Researcher: The target is a HigA family addiction module antitoxin from Bacteroidota, or possibly one domain of it: MKQLKLNLWIIIKEETMAKRDVFPDHPGIILKEEFLDQLNIKPGTLAAAIGVSRDRISEIVKGKREITPDTALRLAAFFDMSPDFWMNLQNHYDLVMAERKFSVKVVRAIKLRSRSIIRPQVEQRA

The starting antibody Fv, with heavy (HC) and light (LC) chains each numbered sequentially, is: VH: QVQLQESGAELMKPGASVKLSCKTSGYNILYAYMEWLKQRPGHGLEWVGEIQLLLRSIKYNEKFKGRATFTADTSSNMAYMQLSSLTTEDSAIYYCARRPPALPYLFGYWGQGTSVTVSS VL: DIVMTQSPSSLSVSAGEKVTLSCKSSQSLFYSFYNINLLAWYQQKPGQAPKLLIYGASTRASGVPDRFTGSGSGTDFTLTISSVQAEDLAVYYCQNNLTEPPTFGAGTKLELK

Predicted structure:
């Protein structure tokens, strides 16, 4: 169970996601639709309240800018929630988008080299 | 459009376990809270608990702790609730519901409900 | 747990009448961080799942007709239906969504004469 987290990237690469009809939304779309619109908050009002430029929030909600850890901490404070929500949302989006354009040939080549290089050592003794 | 479809009615005996399913569409189950609720005639609605996969958070109402188990499968957009050690008091309609992340415990979308009947 | 008390338990009215449903909580539902009362109202028609009507005590959910009005604060809340229509026959539940566990009232059943 614990080792599964170390291999999460490989498990996601099983590509069941590539057969789904639903793309992951950009985190900024979630911010707009599930937070700002639902709570009737304009992007400019949010930007002022959390002390960032209007352009930063505007670009995020348009899906043009990532949510950085700095922004995640500010959003978490404003919405009284864990910053992990924003960071995990952004991380998942980034990984999915990267996998969609990542070469299967490169993955295959890396796996072959790994098999030829890794030689686990069994503890010798006792 | 967000939709939640639940599994069909269950006829169970006391002491058995039941596993209910909730198939979602129109959103990715990873991003939302999946809620489970129980409705008995005369006892209204009760919250059973919730699971949030992105945060790896599972919470149970103390009344169901130890008997309810929530799981989910993101590859199929399926959520599950298993309820063990069934008694006749577990006879109810069970709902899955989607909670939006901005407000706590607000149930904006509901499945159609699964009837569970426990009789000896 | 916060206890939610609804009254009346049932109500029989004629179409076009104004009805007022009461919901009281054992503790304040005011969430000072959002400056909002975390109280929701649901409508459940026979054979259907509950449907969200009102959240934040007074905000109508999308697609909910203007005849539904939520009001109140703290521990005392009201759902008003300004002109009851046939499709409004349902059980109405109020819900505390401030605390864990979230809790529901026993419901008010609305019937037409």
């Amino acid at each position: 169970m614990k080792q599964l987290k170390l291999n999460l990237w490989i498990i996601i690469k099983e590509e069941t996601m590539a057969k789904r009809d639903v793309f992951p939304d950009h985190p900024g779309i979630i911010l707009k639709e599930e937070f700002l619109d639902q709570l009737n908050i304009k992007p400019g009002t949010l930007a002022a309240a959390i002390g960032v430029s209007r352009d930063r929030i505007s670009e995020i909600v348009k899906g043009k800018r990532e949510i950085t850890p700095d922004t995640a901490l500010r959003l978490a404070a404003f919405f009284d929630m864990s910053p992990d929500f924003w960071m995990n949302l952004q991380n998942h989006y980034d990984l999915v988008m990267a996998e969609r354009k990542f070469s299967v040939k490169v993955v295959r080549a890396i796996k072959l080299r790994s098999r030829s290089i890794i030689r686990p050592q069994v503890e010798q003794r006792a | 459009q967000v939709q939640l479809q639940e599994s069909g009615a269950e006829l169970m005996k006391p002491g058995a376990s039941v596993k209910l399913s909730c198939k979602t569409s129109g959103y990715n189950i990873l991003y939302a809270y999946m809620e489970w609720l129980k409705q008995r005639p005369g006892h209204g609605l009760e919250w059973v608990g919730e699971i949030q996969l992105l945060l790896r958070s599972i919470k149970y109402n103390e009344k169901f702790k130890g008997r309810a188990t929530f799981t989910a499968d993101t590859s199929s957009n399926m959520a599950y609730m298993q309820l063990s050690s069934l008694t006749t008091e577990d006879s109810a309609i069970y709902y899955c519901a989607r909670r939006p992340p901005a407000l706590p415990y607000l149930f904006g979308y509901w499945g159609q409900g699964t009837s569970v009947t426990v009789s000896s | 747990d916060i206890v939610m008390t609804q009254s009346p338990s049932s109500l029989s009215v004629s179409a076009g009448e104004k009805v007022t449903l009461s919901c009281k909580s054992s503790q304040s539902l005011f969430y000072s961080f959002y400056n909002i009362n975390l109280l929701a109202w649901y409508q459940q028609k026979p054979g259907q799942a509950p449907k969200l009507l009102i959240y934040g005590a007074s905000t109508r959910a999308s697609g909910v007709p203007d005849r539904f009005t939520g009001s109140g604060s703290g521990t005392d809340f009201t759902l008003t239906i300004s002109s009851v229509q046939a499709e409004d026959l349902a059980v109405y539940y109020c819900q505390n969504n401030l605390t864990e566990p979230p809790t529901f009232g026993a419901g008010t059943k609305l019937e037409l004469k």

Modeller: Every structure and every mutation's effect here is inferred from computation rather than measured.

Researcher: The first step is HC L55->R + HC P101->Y. L55 packs against target D84 and F85, and P101 against target E34, F35 and F85. Does the pair strengthen binding?

Modeller: No, predicted binding gets far weaker. The complex is too uncertain to assign new contacts. Added charge or bulk may disrupt the packing around target F85, but I can't separate the mutations. The starting design remains the reference.

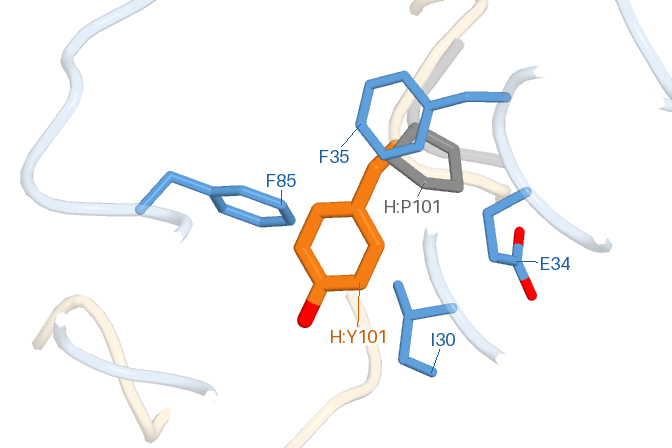
HC P101->Y is shown near target I30, E34, F35 and F85, with the old side chain gray, the new one orange and target residues blue. Here and below, any dashes link polar atoms that lie close in one sampled model; the text counts only contacts that most of the models share.

Researcher: HC Y31, in CDR-H1, rests against target P24 and L89. Is HC Y31->W a gain-of-affinity mutation?

Modeller: Yes, predicted affinity improves, making this the reference. Tryptophan hydrogen-bonds to target D25 and lies against I30, E34 and L89. Its larger ring probably suits this mixed patch by offering both nonpolar surface and a hydrogen-bond donor.

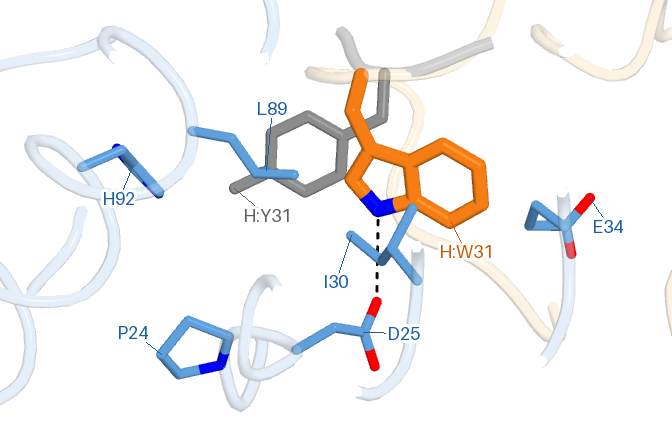
HC Y31->W is shown with target P24, D25, I30, E34, L89 and H92.

Researcher: Take HC Y27->K + LC Y34->F. Y27 has no lasting target contact, while Y34, in CDR-L1, touches target L39 and hydrogen-bonds to the F79 backbone. Is this variant a weaker or stronger partner?

Modeller: Stronger, the prediction suggests, so both mutations enter the reference. The pose shifts, K27 replaces HC R98 in a salt bridge with target E34, and F34 packs against target F79. HC W31 also reaches target F85, while LC F33 leaves F79. Lysine plausibly suits the acidic surface, though neither mutation is isolated.

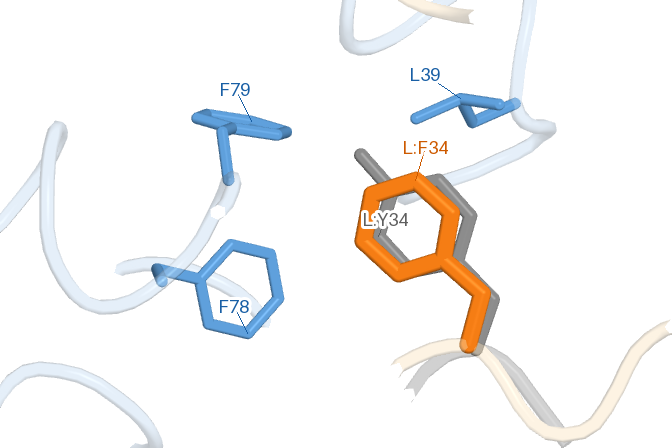
LC Y34->F is shown with target L39, F78 and F79.

Researcher: Next is HC W31->Y + LC F33->H. W31 bonds to target D25 and contacts I30, E34, F85 and L89; F33 leans on target D80. Briefly, the effect on binding?

Modeller: Little predicted effect, so the reference stands. Tyrosine bonds to the target's D25 backbone and covers only I30 and L89. Histidine keeps D80 and adds hydrogen bonds to the target backbone at A77 and F78, while HC R98 regains target E34. Gains may offset the loss of tryptophan.

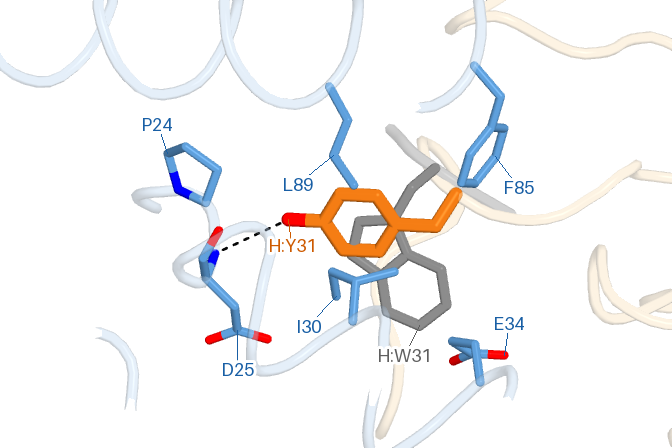
HC W31->Y is shown with target P24, D25, I30, E34, F85 and L89.

Researcher: HC L30 sits against target H92, and LC F33 against target D80. Does HC L30->Y + LC F33->H strengthen binding?

Modeller: Yes, it strengthens predicted binding and becomes the reference. Y30 stays on H92, and H33 again bonds to the target's A77 and F78 backbone. HC K27 gains a salt bridge with target E33, while HC W31 loses target F85. Histidine's polar ring and tyrosine's broad face could both contribute.

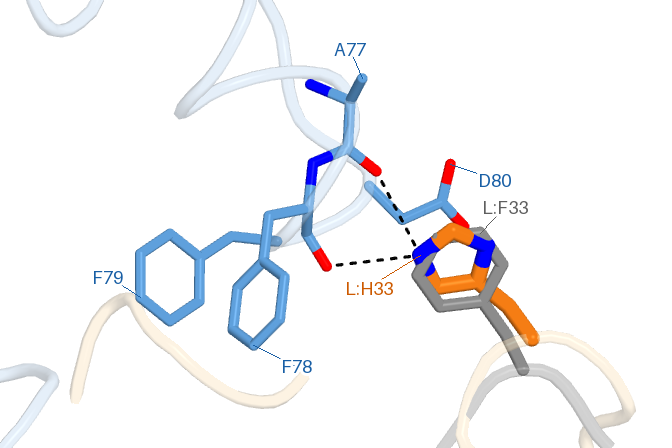
LC F33->H is shown with target A77, F78, F79 and D80.

Researcher: HC L54, in CDR-H2, nestles against target F85, N88 and L89, its backbone bonding to N88. Is HC L54->F a gain-of-affinity mutation?

Modeller: No, it reduces predicted affinity and is dropped. Phenylalanine keeps the backbone bond and the N88 and L89 contacts, but trades F85 for H92. Branched leucine probably fits this spot better than a flat ring.

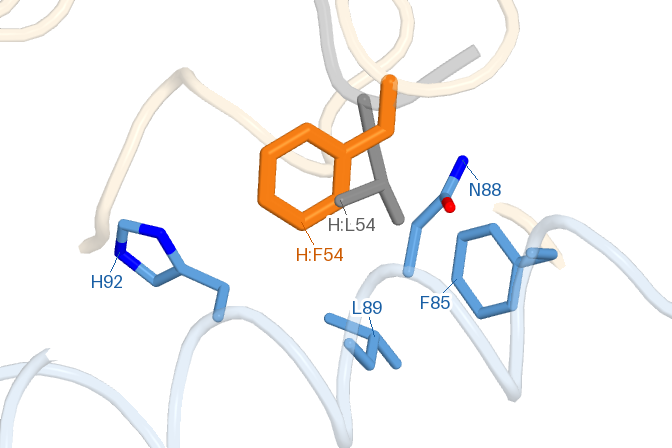
HC L54->F is shown with target F85, N88, L89 and H92.

Researcher: Consider HC Y30->K + HC Y33->E. Y30 contacts target H92, and Y33 only grazes target F85. A weaker or stronger partner?

Modeller: Much weaker in the prediction, so the reference stays. The pose moves; K30 still meets H92, but E33 finds no stable partner. Losing aromatic surface, or bringing a carboxylate near a hydrophobic patch, might be responsible.

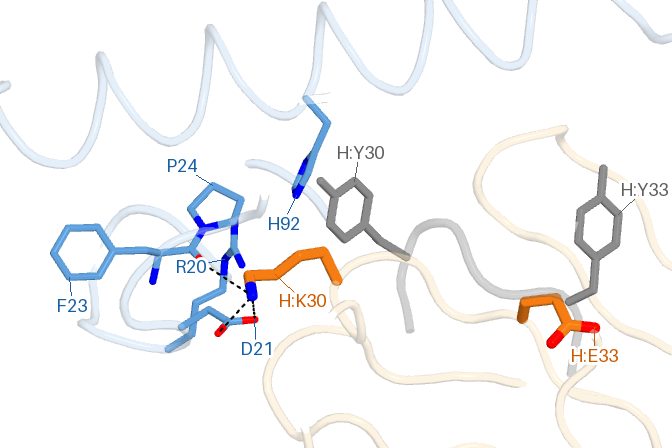
HC Y30->K + HC Y33->E is shown with target R20, D21, F23, P24 and H92, the old binder laid onto the new pose.

Researcher: LC F34 lies against target F79. Briefly, LC F34->M and binding?

Modeller: Essentially no predicted effect, and F34 stays. Methionine only brushes target L39 and F79, and HC K27 loses its bridge to target E33. Neither close packing here nor that bridge seems essential.

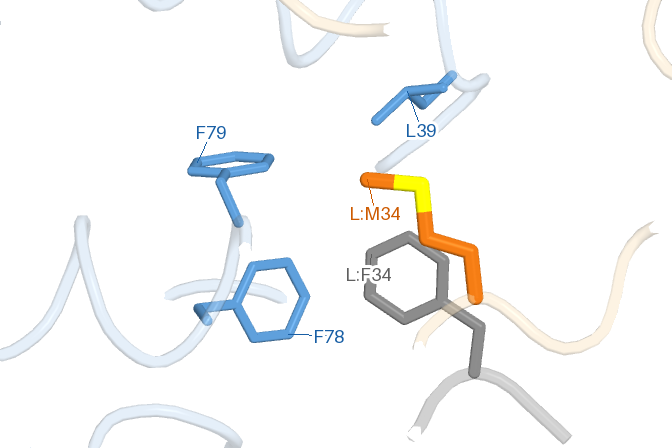
LC F34->M is shown with target L39, F78 and F79.

Researcher: HC P101, in CDR-H3, contacts target E34, F35 and F85. Does HC P101->M strengthen binding?

Modeller: No, predicted binding stays about the same, and P101 is retained. Methionine covers the same residues, so a flexible nonpolar chain can apparently replace proline. Elsewhere, gains at target P24 and D25 accompany losses at E33 and L39.

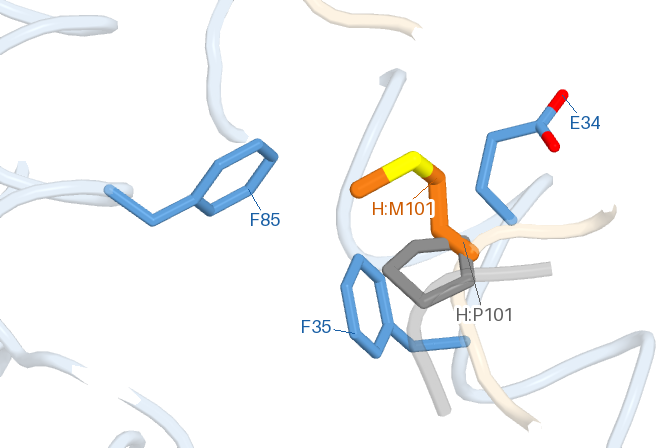
HC P101->M is shown with target E34, F35 and F85.

Researcher: Now HC N28->D + HC L54->Y. N28 touches target V22 and bonds to the F23 backbone; L54 contacts target F85, N88 and L89. Does the pair gain affinity?

Modeller: No, computed affinity falls, and neither is kept. In a shifted pose, D28 meets target P24 and bonds to H92. Y54 retains F85 and the backbone bond but stops packing against N88 and L89, and HC W31 loses its bond to target D25. A poor ring fit would echo the phenylalanine result, though aspartate may share the blame.

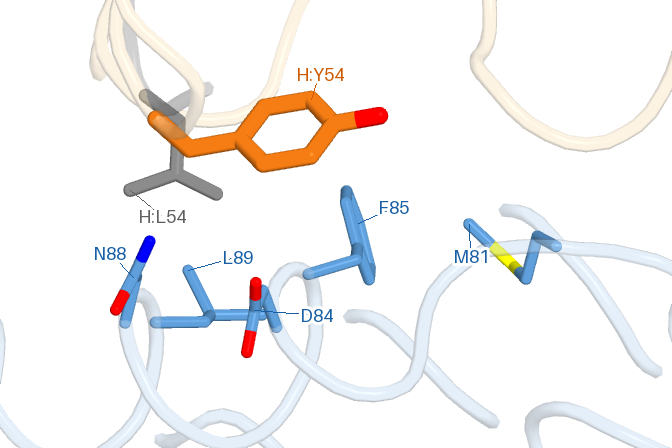
HC L54->Y is shown with target M81, D84, F85, N88 and L89.

Researcher: HC Y30 rests on target H92, and HC L55 on target D84 and F85. Is HC Y30->K + HC L55->R a weaker or stronger partner?

Modeller: Far weaker, the model suggests, leaving the reference unchanged. K30 keeps H92, but R55 merely skims target S82 and N88, and HC L54 loses target F85. Arginine forms no salt bridge with D84, so nonpolar packing probably matters more there. Both mutations appear in other poor pairs, but never alone.

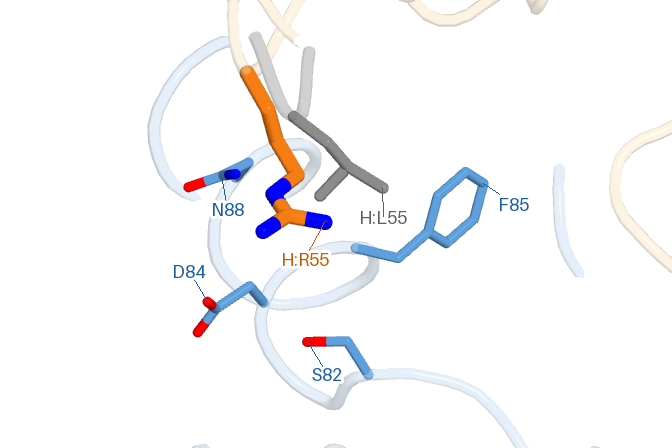
HC L55->R is shown with target S82, D84, F85 and N88.

Researcher: HC P100, in CDR-H3, makes only glancing contact with target E34 and Q38. Briefly, HC P100->W and binding?

Modeller: It improves predicted binding, giving a new reference. Tryptophan packs against Q38, probably filling space that proline leaves open. HC N28 gains a bond to target D25, HC T74 bonds to target D21, and HC Y30 reaches target P24, although HC P101 loses target F85. Some benefit may therefore be indirect.

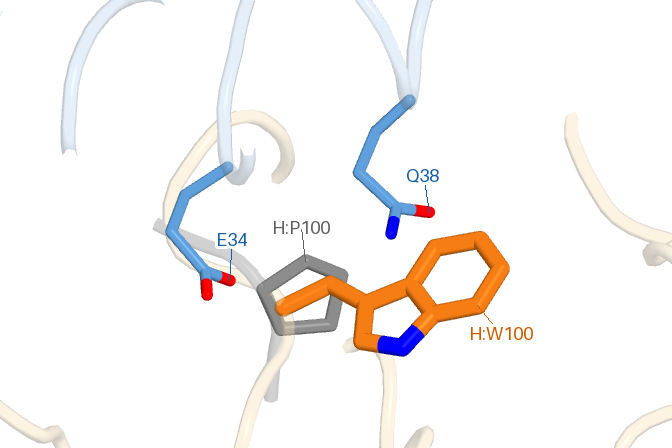
HC P100->W is shown with target E34 and Q38.

Researcher: HC Y33 just grazes target F85, and LC Y31 hydrogen-bonds to target D80. Does HC Y33->M + LC Y31->Q strengthen binding?

Modeller: No, modelled binding gets weaker, so both tyrosines stay. M33 packs against F85, but Q31 hardly reaches D80, and HC Y30 loses target P24 and the D25 backbone. Those losses may outweigh the added packing.

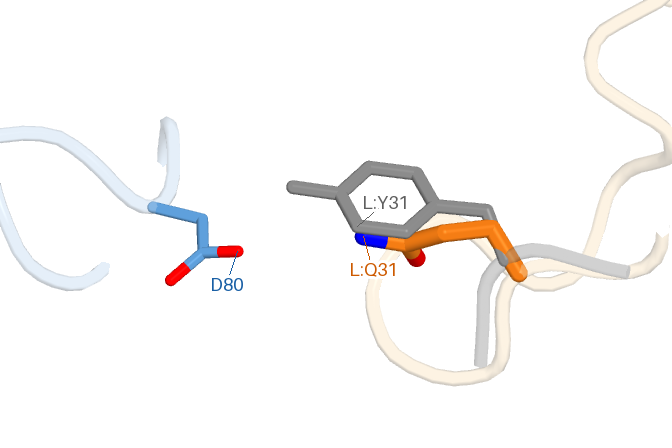
LC Y31->Q is shown with target D80.

Researcher: From those same tyrosines, HC Y33 near target F85 and LC Y31 bonded to target D80, is HC Y33->I + LC Y31->I a gain in affinity?

Modeller: No, predicted affinity drops sharply, and the pair is discarded. Neither isoleucine holds a target contact, and HC N28 loses target V22, F23 and D25. Isoleucine cannot replace the hydrogen bond to D80, a plausible cause, though the HC mutation may matter too.

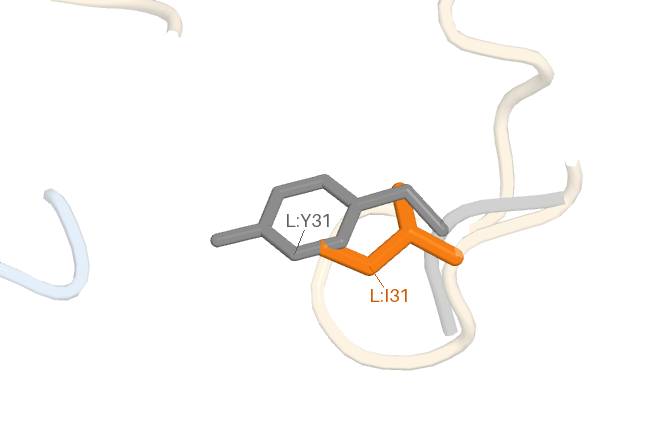
LC Y31->I is shown with the old binder laid onto the new pose and no target residue close enough to draw.

Researcher: Which design comes out best?

Modeller: The reference carrying HC Y27->K + HC L30->Y + HC Y31->W + HC P100->W + LC F33->H + LC Y34->F. It is predicted to bind far better than the start, with a confidently modelled interface. Its sequence is: VH: QVQLQESGAELMKPGASVKLSCKTSGKNIYWAYMEWLKQRPGHGLEWVGEIQLLLRSIKYNEKFKGRATFTADTSSNMAYMQLSSLTTEDSAIYYCARRWPALPYLFGYWGQGTSVTVSS VL: DIVMTQSPSSLSVSAGEKVTLSCKSSQSLFYSHFNINLLAWYQQKPGQAPKLLIYGASTRASGVPDRFTGSGSGTDFTLTISSVQAEDLAVYYCQNNLTEPPTFGAGTKLELK

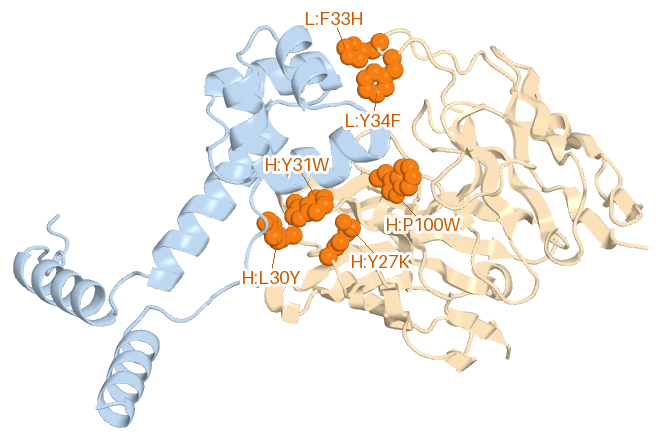
The whole final complex is shown with the target pale blue, the binder pale orange and side chains that differ from the start as orange spheres.

Researcher: What does this target want from a binder?

Modeller: The predictions favor nonpolar packing on its helices, with polar partners alongside. The clearest gains are tryptophans at HC 31, against target D25, I30, E34 and L89, and at HC 100, against target Q38. Leucines at HC 54 and 55 cover the target's F85 patch, while HC P101, A102 and L103 cover its F35 and L39. Methionine is tolerated at HC 101 and LC 34.

On evidence from paired mutations, they also favor HC K27 near target E34, HC N28 and Y30 along the target's V22 to D25 loop, LC H33 at its A77 and F78 backbone, and LC Y31 at its D80. They disfavor aromatic rings at HC 54 and, less certainly, charges at HC 30, 33 and 55, or replacing HC Y33 and LC Y31 together.